The target, a LuxR-family two-component transcriptional regulator from Bacillales, poses a problem of mixed chemistry. Its site spans helix, strand and loop, with leucines and valines lying among lysines, acidic residues and other polar groups. A binder has to cover nonpolar surface while compensating for the water it strips from the polar atoms nearby.

Target sequence: MELIKILLVEDDPDWIKAMTSYLNKEDDLLVVGAAVHPDEAVNMAAKLDFDVVLMDIQLTDRGLDGIYTAVEMLELRPVKIIMLTSMSDEHVMTEAFTAGAVNYIEKTRFREVPQAVRSAYRHPAAMDALLKEFSRLKREEQLKELTAAEREVFELIEEGYTQSQIEKKLVKAESTLKNQVNKMLKKLGVKSSKEAVEKVRRRGISRDKQAE

Starting minibinder, 76 residues: GLREEIEEILDEIAEERGVEVEEFRYDEDPVTIYVKLRRKSTDEKRTYAAEYKGGKPSDVNLDLLRRKLETIADAI

Predicted structure:
């Protein structure tokens, strides 16, 4: 029987202890690590072998650090992220799914967690399909004002083509391509091609500024 | 009893995987198992904890517990 390996990300050590004991009694579940801070969580995501992350949205007293942490983890590797949190705000839930979470569970419903973990692990096709379609729609929303020509240029930039390579591939004069890039950047509200790619890859989610 | 069987499993894992059992706690009523393992070469640590509320020592599946402790040891 294969063990589903779980990483907990939560700043409350008492909750970590209780949830670890609760999940580990299940035959097919094992908590293999816990992180109390966003930096530790991202570091563990780079180094540990695990299948599912249980992520608190509010890891500090500031903002939606868990949602940012989820975006950073997904940039490193494909993982299944379940938000397990005290927050019940619909906007927060929408942001969590925009970030790529596969489920969202309030902490008072902790009894649902074992089955949610199994569903995330064993039935990924349906959840993957929904998340793929949501990601596609968010990407289309961000690119909606680009013309077909501008979008073609953006996609080549995203794939890593240089300006001279794009000129050759699309058979465009340097001045024509430069003008299309400038129009693209203006429509996306950014100042560089690097910023354009980052904005679209992060689905419009940006790192929160530190609160005062 | 169950405590001694878990200690034997931990001794075997420590030898086979090059880890140290830094802490082991076992209680009954309820049956509670806590293990902290340390990898000697890196000083990395991981814990295993479980509570079997309403269970008896005989309800603990030792083969499954061994697999879980081995997985924890391999994670560090």

All structures and outcomes here are predictions, with no measured affinities behind them. Each design is compared with the parent sequence, meaning the best one so far.

## Design 1: T42D

T42D ranks worse than the parent sequence. Position 42 lies in a binder loop, and neither threonine nor aspartate keeps a steady contact with the target. Elsewhere, binder Tyr48 and Thr71 gain packing, but hydrogen bonds are lost from binder Arg46 to the target's Val32 backbone and from the binder's Ala49 backbone to target Asn24. The new charge may act indirectly, since local contacts do not explain the result. Thr42 stays.

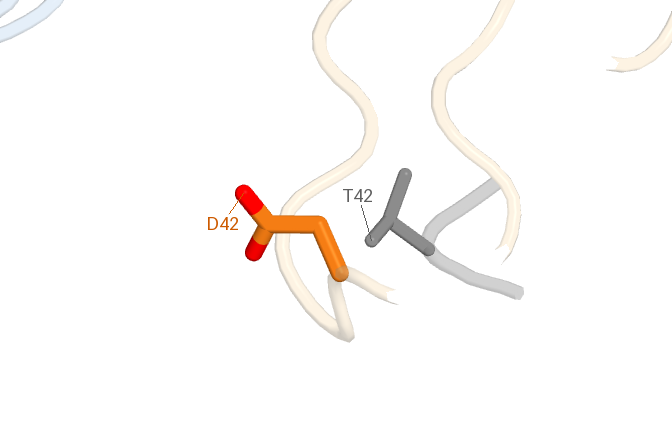
T42D, with no target residue near enough to draw; close-ups show the old side chain in gray, the new one in orange and target residues in blue. Each close-up shows one of several predicted models, with close polar atoms joined by dashes; the text goes by what most predictions agree on, which may be fewer bonds.

## Design 2: A50N+K68F

A50N+K68F comes out far behind in the prediction. In the parent sequence, Ala50 on strand 3 only grazes target Ser21 and Asn24. Binder Lys68, on helix 2, lies against target Leu3 and Leu30 and hydrogen-bonds to the backbone of Asn24, Glu26 and Leu29. The edited binder cannot be placed reliably. Phenylalanine's inability to donate those bonds is a plausible cause, though Asn50 may contribute. Both edits are dropped.

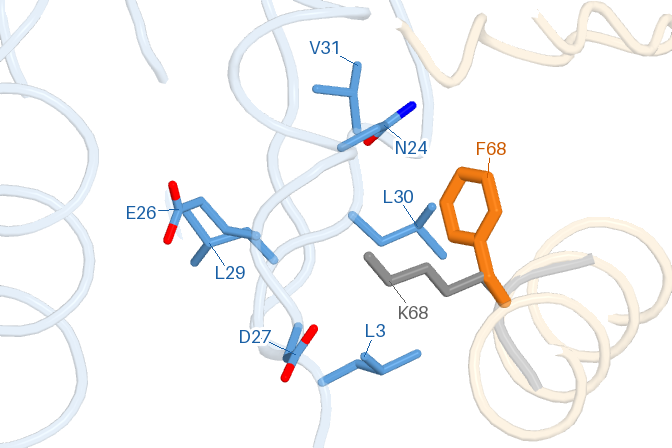
K68F, laid onto the earlier design's pose, with target Leu3, Asn24, Glu26, Leu29 and Leu30 among the residues drawn.

## Design 3: K68R

K68R alone is predicted to weaken binding greatly. Arginine preserves the positive charge, yet no dependable binding geometry emerges. Lysine's compact ammonium group probably fits among the backbone carbonyls of target Asn24, Glu26 and Leu29 in a way that a broad, flat guanidinium cannot. The binder keeps Lys68.

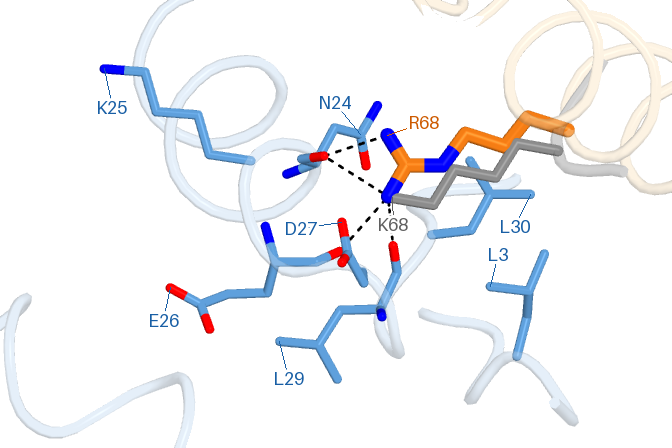
K68R beside target Leu3, Asn24, Lys25, Glu26, Asp27, Leu29 and Leu30.

## Design 4: E51L

The predicted effect of E51L is negative. Glu51, on binder strand 3, has only a marginal contact with target Ser21 and Lys25, whereas leucine settles against Lys17 and Ser21. Binder helix 2 also gains some packing. However, binder Tyr48 leaves target Asn24 and Leu30, and binder Arg46 loses its hydrogen bond to target Val32. These losses may outweigh the gains, and the edit is discarded.

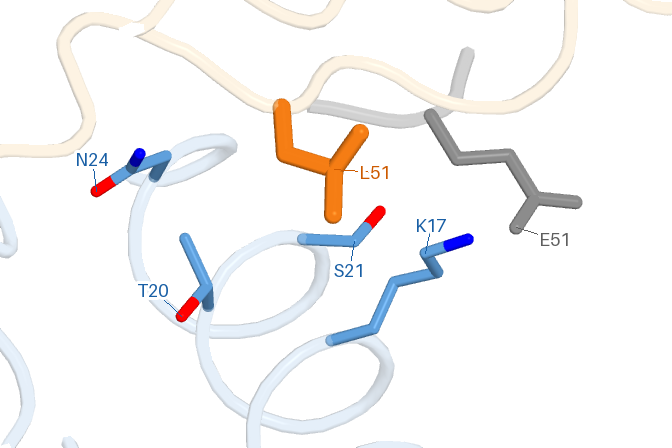
E51L, with the old binder laid onto the new pose, near target Lys17, Thr20, Ser21 and Asn24.

## Design 5: I72F

With I72F, the modelled interface improves. Ile72 on binder helix 2 touches target Leu30 and Val32, while phenylalanine rests on Val32. Nearby, binder Ala75 now reaches target Val32 and forms a backbone-to-backbone hydrogen bond with Asp49. Binder Arg25 also moves away from the like charge of target Lys17.

The larger ring seems to reseat the helix favorably, even though binder Arg46 loses its bond to target Val32 and binder Lys68 its packing with target Leu30. I72F joins the parent sequence.

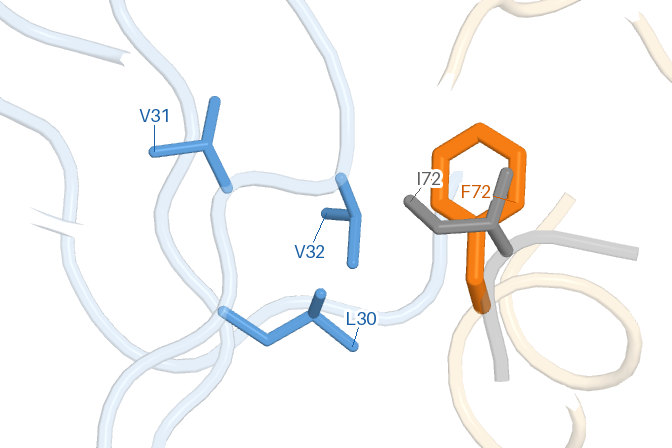
I72F beside target Leu30, Val31 and Val32.

## Design 6: K68I+A75R

K68I+A75R ranks far worse and yields no trustworthy complex. Isoleucine cannot make lysine's hydrogen bonds to the target backbone. Arginine adds bulk and charge on helix 2, where binder Ala75 sits close to target Val32 and Asp49. The earlier results at position 68 suggest that losing lysine could suffice, but this pair does not separate the effects. Neither edit is kept.

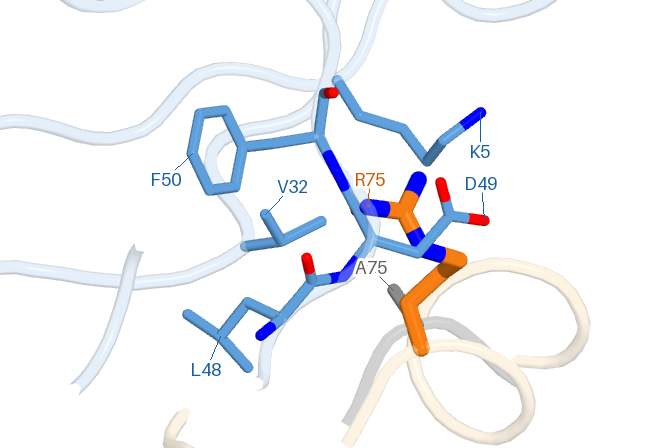
A75R, laid onto the earlier design's pose, near target Lys5, Val32, Leu48, Asp49 and Phe50.

## Design 7: T71I

T71I leaves the ranking essentially unchanged. Thr71 on binder helix 2 contacts target Leu3, Lys5 and Leu30, and isoleucine retains only the leucines. Binder Glu51 gains a backbone hydrogen bond with target Ser21, while binder Ala75 loses its own with target Asp49. These and other shifts appear to cancel, so the parent sequence retains Thr71.

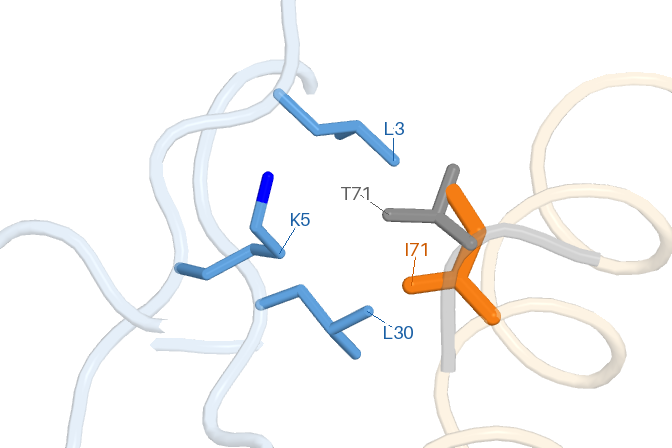
T71I with target Leu3, Lys5 and Leu30.

## Design 8: R67W+A75R

For R67W+A75R, the predicted effect is strongly negative. Arg67 on binder helix 2 normally lies against target Met1 and hydrogen-bonds to its backbone, an arrangement that a rigid indole may be unable to copy. Arg75 could also crowd the approach to target Asp49. The binder's placement is too uncertain to show new contacts, and either edit could be responsible. Both are set aside.

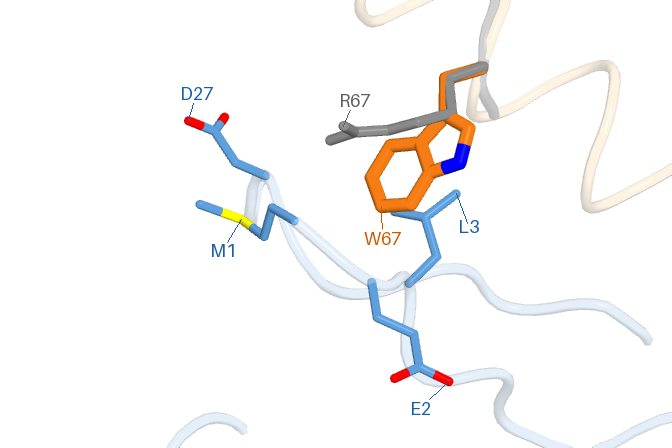
R67W, laid onto the earlier design's pose, near target Met1, Glu2, Leu3 and Asp27.

## Design 9: A75F

A75F comes out about level in the prediction. Phenylalanine preserves alanine's contacts with target Val32 and Asp49, including the backbone hydrogen bond, and extends to Lys5 and Leu48. Among the changes elsewhere, binder Glu44 loses a salt bridge with target Lys47, and binder Ile76 loses contact with target Leu48. There is room for a ring, but it seems to trade one interaction for another. Ala75 remains.

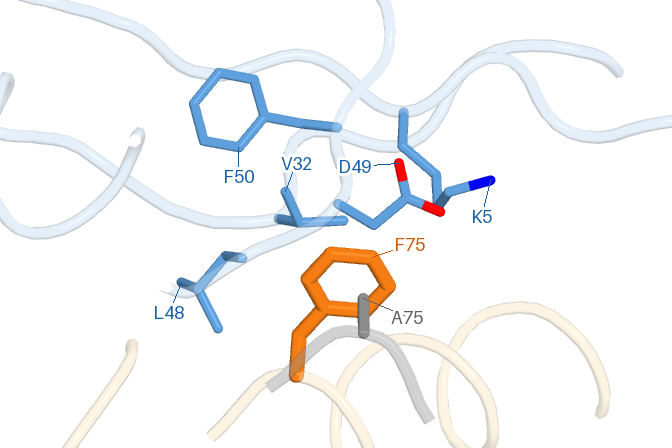
A75F among target Lys5, Val32, Leu48, Asp49 and Phe50.

## Design 10: I13V+A50F

I13V+A50F is predicted to strengthen binding. Position 13 on binder helix 1 has no lasting target contact before or after. Ala50 has none in this parent sequence either, but binder Phe50 reaches target Leu30. Binder Tyr48 shifts from target Leu30 to Leu48, and binder Arg46 gains a salt bridge with target Glu40, although binder Ala49 loses its hydrogen bond to target Asn24.

Wider aromatic coverage of the leucines is a reasonable explanation, but an internal effect of Val13 cannot be excluded. Both edits are carried forward.

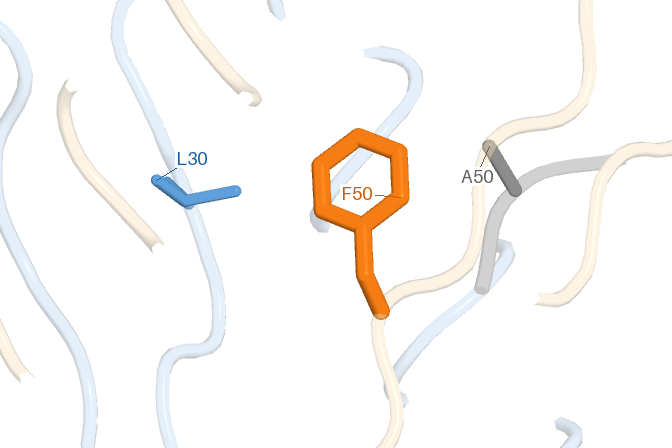
A50F, with the old binder laid onto the new pose, beside target Leu30.

## Design 11: T42D

On the updated parent sequence, T42D ranks about the same. Neither loop residue engages the target steadily. Binder Arg46 exchanges its salt bridge with target Glu40 for contact with the like-charged Lys47, which looks unfavorable, so the contacts do not explain the neutral result. Comparison with design 1 shows that an edit's predicted effect can depend on its background. Thr42 is retained.

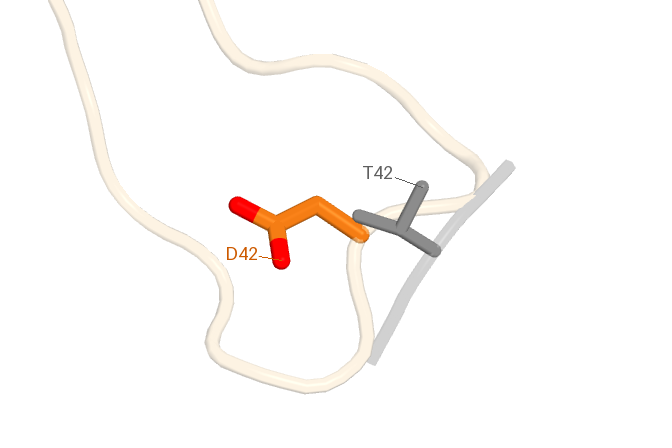
T42D, with no target residue within drawing distance.

## Design 12: K53F+S58E

K53F+S58E comes out ahead in the prediction. Lys53 on binder strand 3 only brushes target Ser21 and Lys25, whereas phenylalanine lies against both. A ring can cover the hydrocarbon stem of a target lysine without bringing another positive charge near it. Binder loop position 58 has no steady target contact as serine or glutamate, although it alters the net charge. The new packing may explain the gain, but the credit belongs to the pair, and both enter the parent sequence.

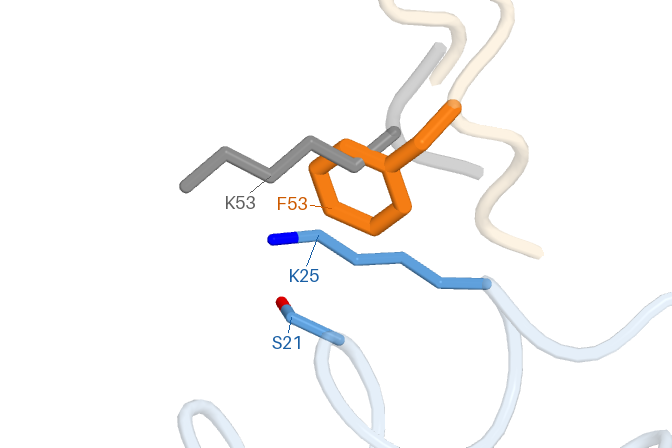
K53F with target Ser21 and Lys25.

## Design 13: E51V+R67F

The modelled interface deteriorates sharply with E51V+R67F. Binder Glu51 by now touches target Thr20, hydrogen-bonds to Ser21 and uses its backbone to bond with Asn24. Valine keeps the Thr20 and Asn24 interactions but loses the bond to Ser21. Binder Phe67 meets target Leu3, giving up arginine's bond to the Met1 backbone. Each edit thus removes a polar interaction, and either loss may matter. Neither is adopted.

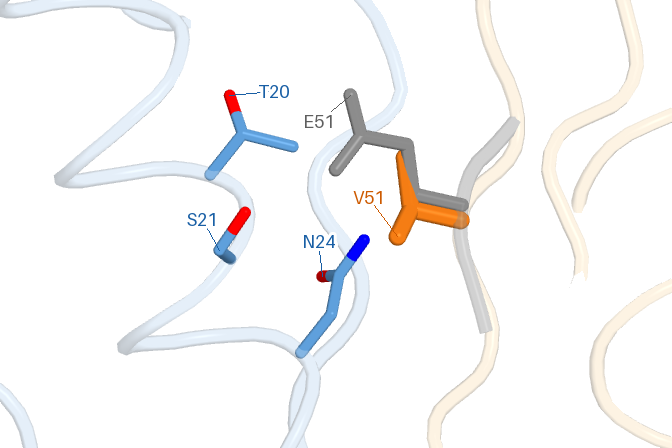
E51V near target Thr20, Ser21 and Asn24.

## Design 14: A75S

A75S ranks worse. Serine makes the same contacts as alanine with target Val32 and Asp49, including the backbone hydrogen bond, so these offer no explanation. One possibility is the cost of partly burying a hydroxyl beside valine, which would fit the earlier tolerance of nonpolar phenylalanine. The binder keeps Ala75.

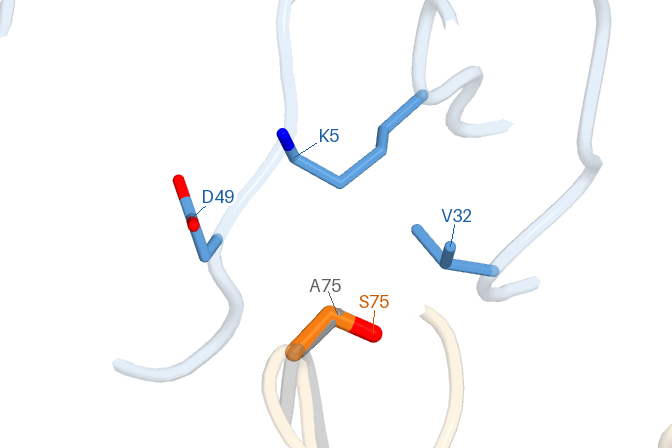
A75S beside target Lys5, Val32 and Asp49.

## Design 15: K68L

K68L is predicted to weaken binding severely. In the parent sequence, Lys68 runs along target Leu3, Asp27 and Leu30 and bonds to the backbone of Asn24, Glu26 and Leu29. Leucine offers hydrocarbon but no side-chain donor, and the binder no longer has a well-defined position on the target. This again points to the ammonium group, and the edit is rejected.

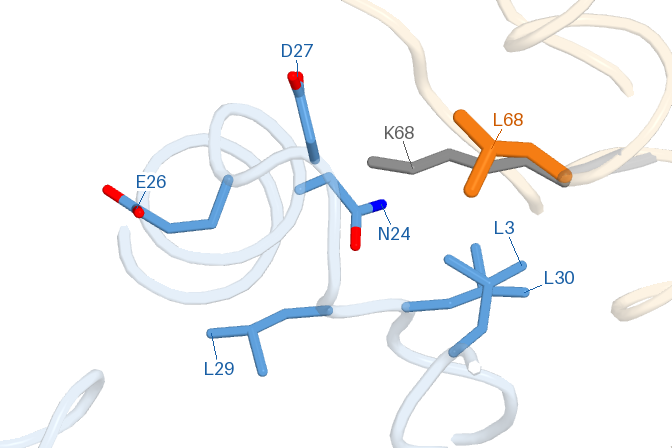
K68L, laid onto the earlier design's pose, among target Leu3, Asn24, Glu26, Asp27, Leu29 and Leu30.

## The resulting binder

The best overall is design 12, which carries I13V+A50F+K53F+S58E+I72F. It ranks far better than the start, and its interface is predicted with confidence.

Final sequence: GLREEIEEILDEVAEERGVEVEEFRYDEDPVTIYVKLRRKSTDEKRTYAFEYFGGKPEDVNLDLLRRKLETFADAI

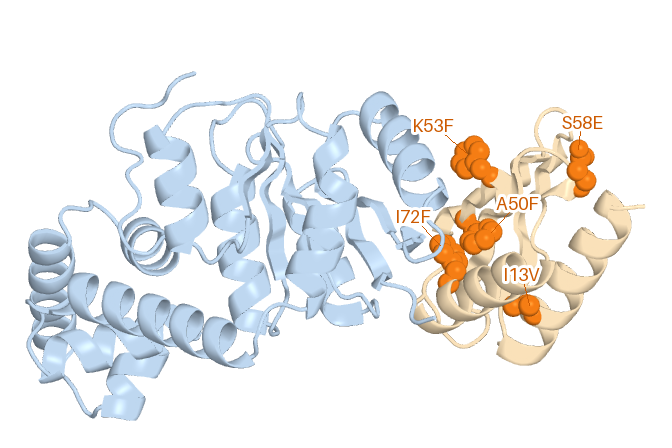
The whole final complex, with the target in pale blue, the binder in pale orange and side chains that differ from the start as orange spheres.

## What this target wants

The predictions most clearly favor lysine at binder position 68, donating hydrogen bonds to the target backbone at Asn24, Glu26 and Leu29. They also favor aromatic cover for the nearby nonpolar surface, with binder Phe72 over target Leu30 and Val32, binder Phe50 on target Leu30, and binder Phe53 against target Ser21 and Lys25. Of these rings, only Phe72 is supported by a single edit.

Polar contacts complete the modelled interface. Binder Glu51 and Arg67 hydrogen-bond to target Ser21 and Met1 respectively, while binder Glu44 and Arg46 pair with target Lys47 and Glu40. Threonine at binder position 71 and alanine at 75 suffice, with no predicted gain from isoleucine at the former or phenylalanine at the latter.

The predictions argue against replacing binder Lys68, even with arginine, and against leucine at 51 or serine at 75. Valine at 51, aromatic residues at 67 and arginine at 75 also warrant caution, although that evidence comes only from paired edits.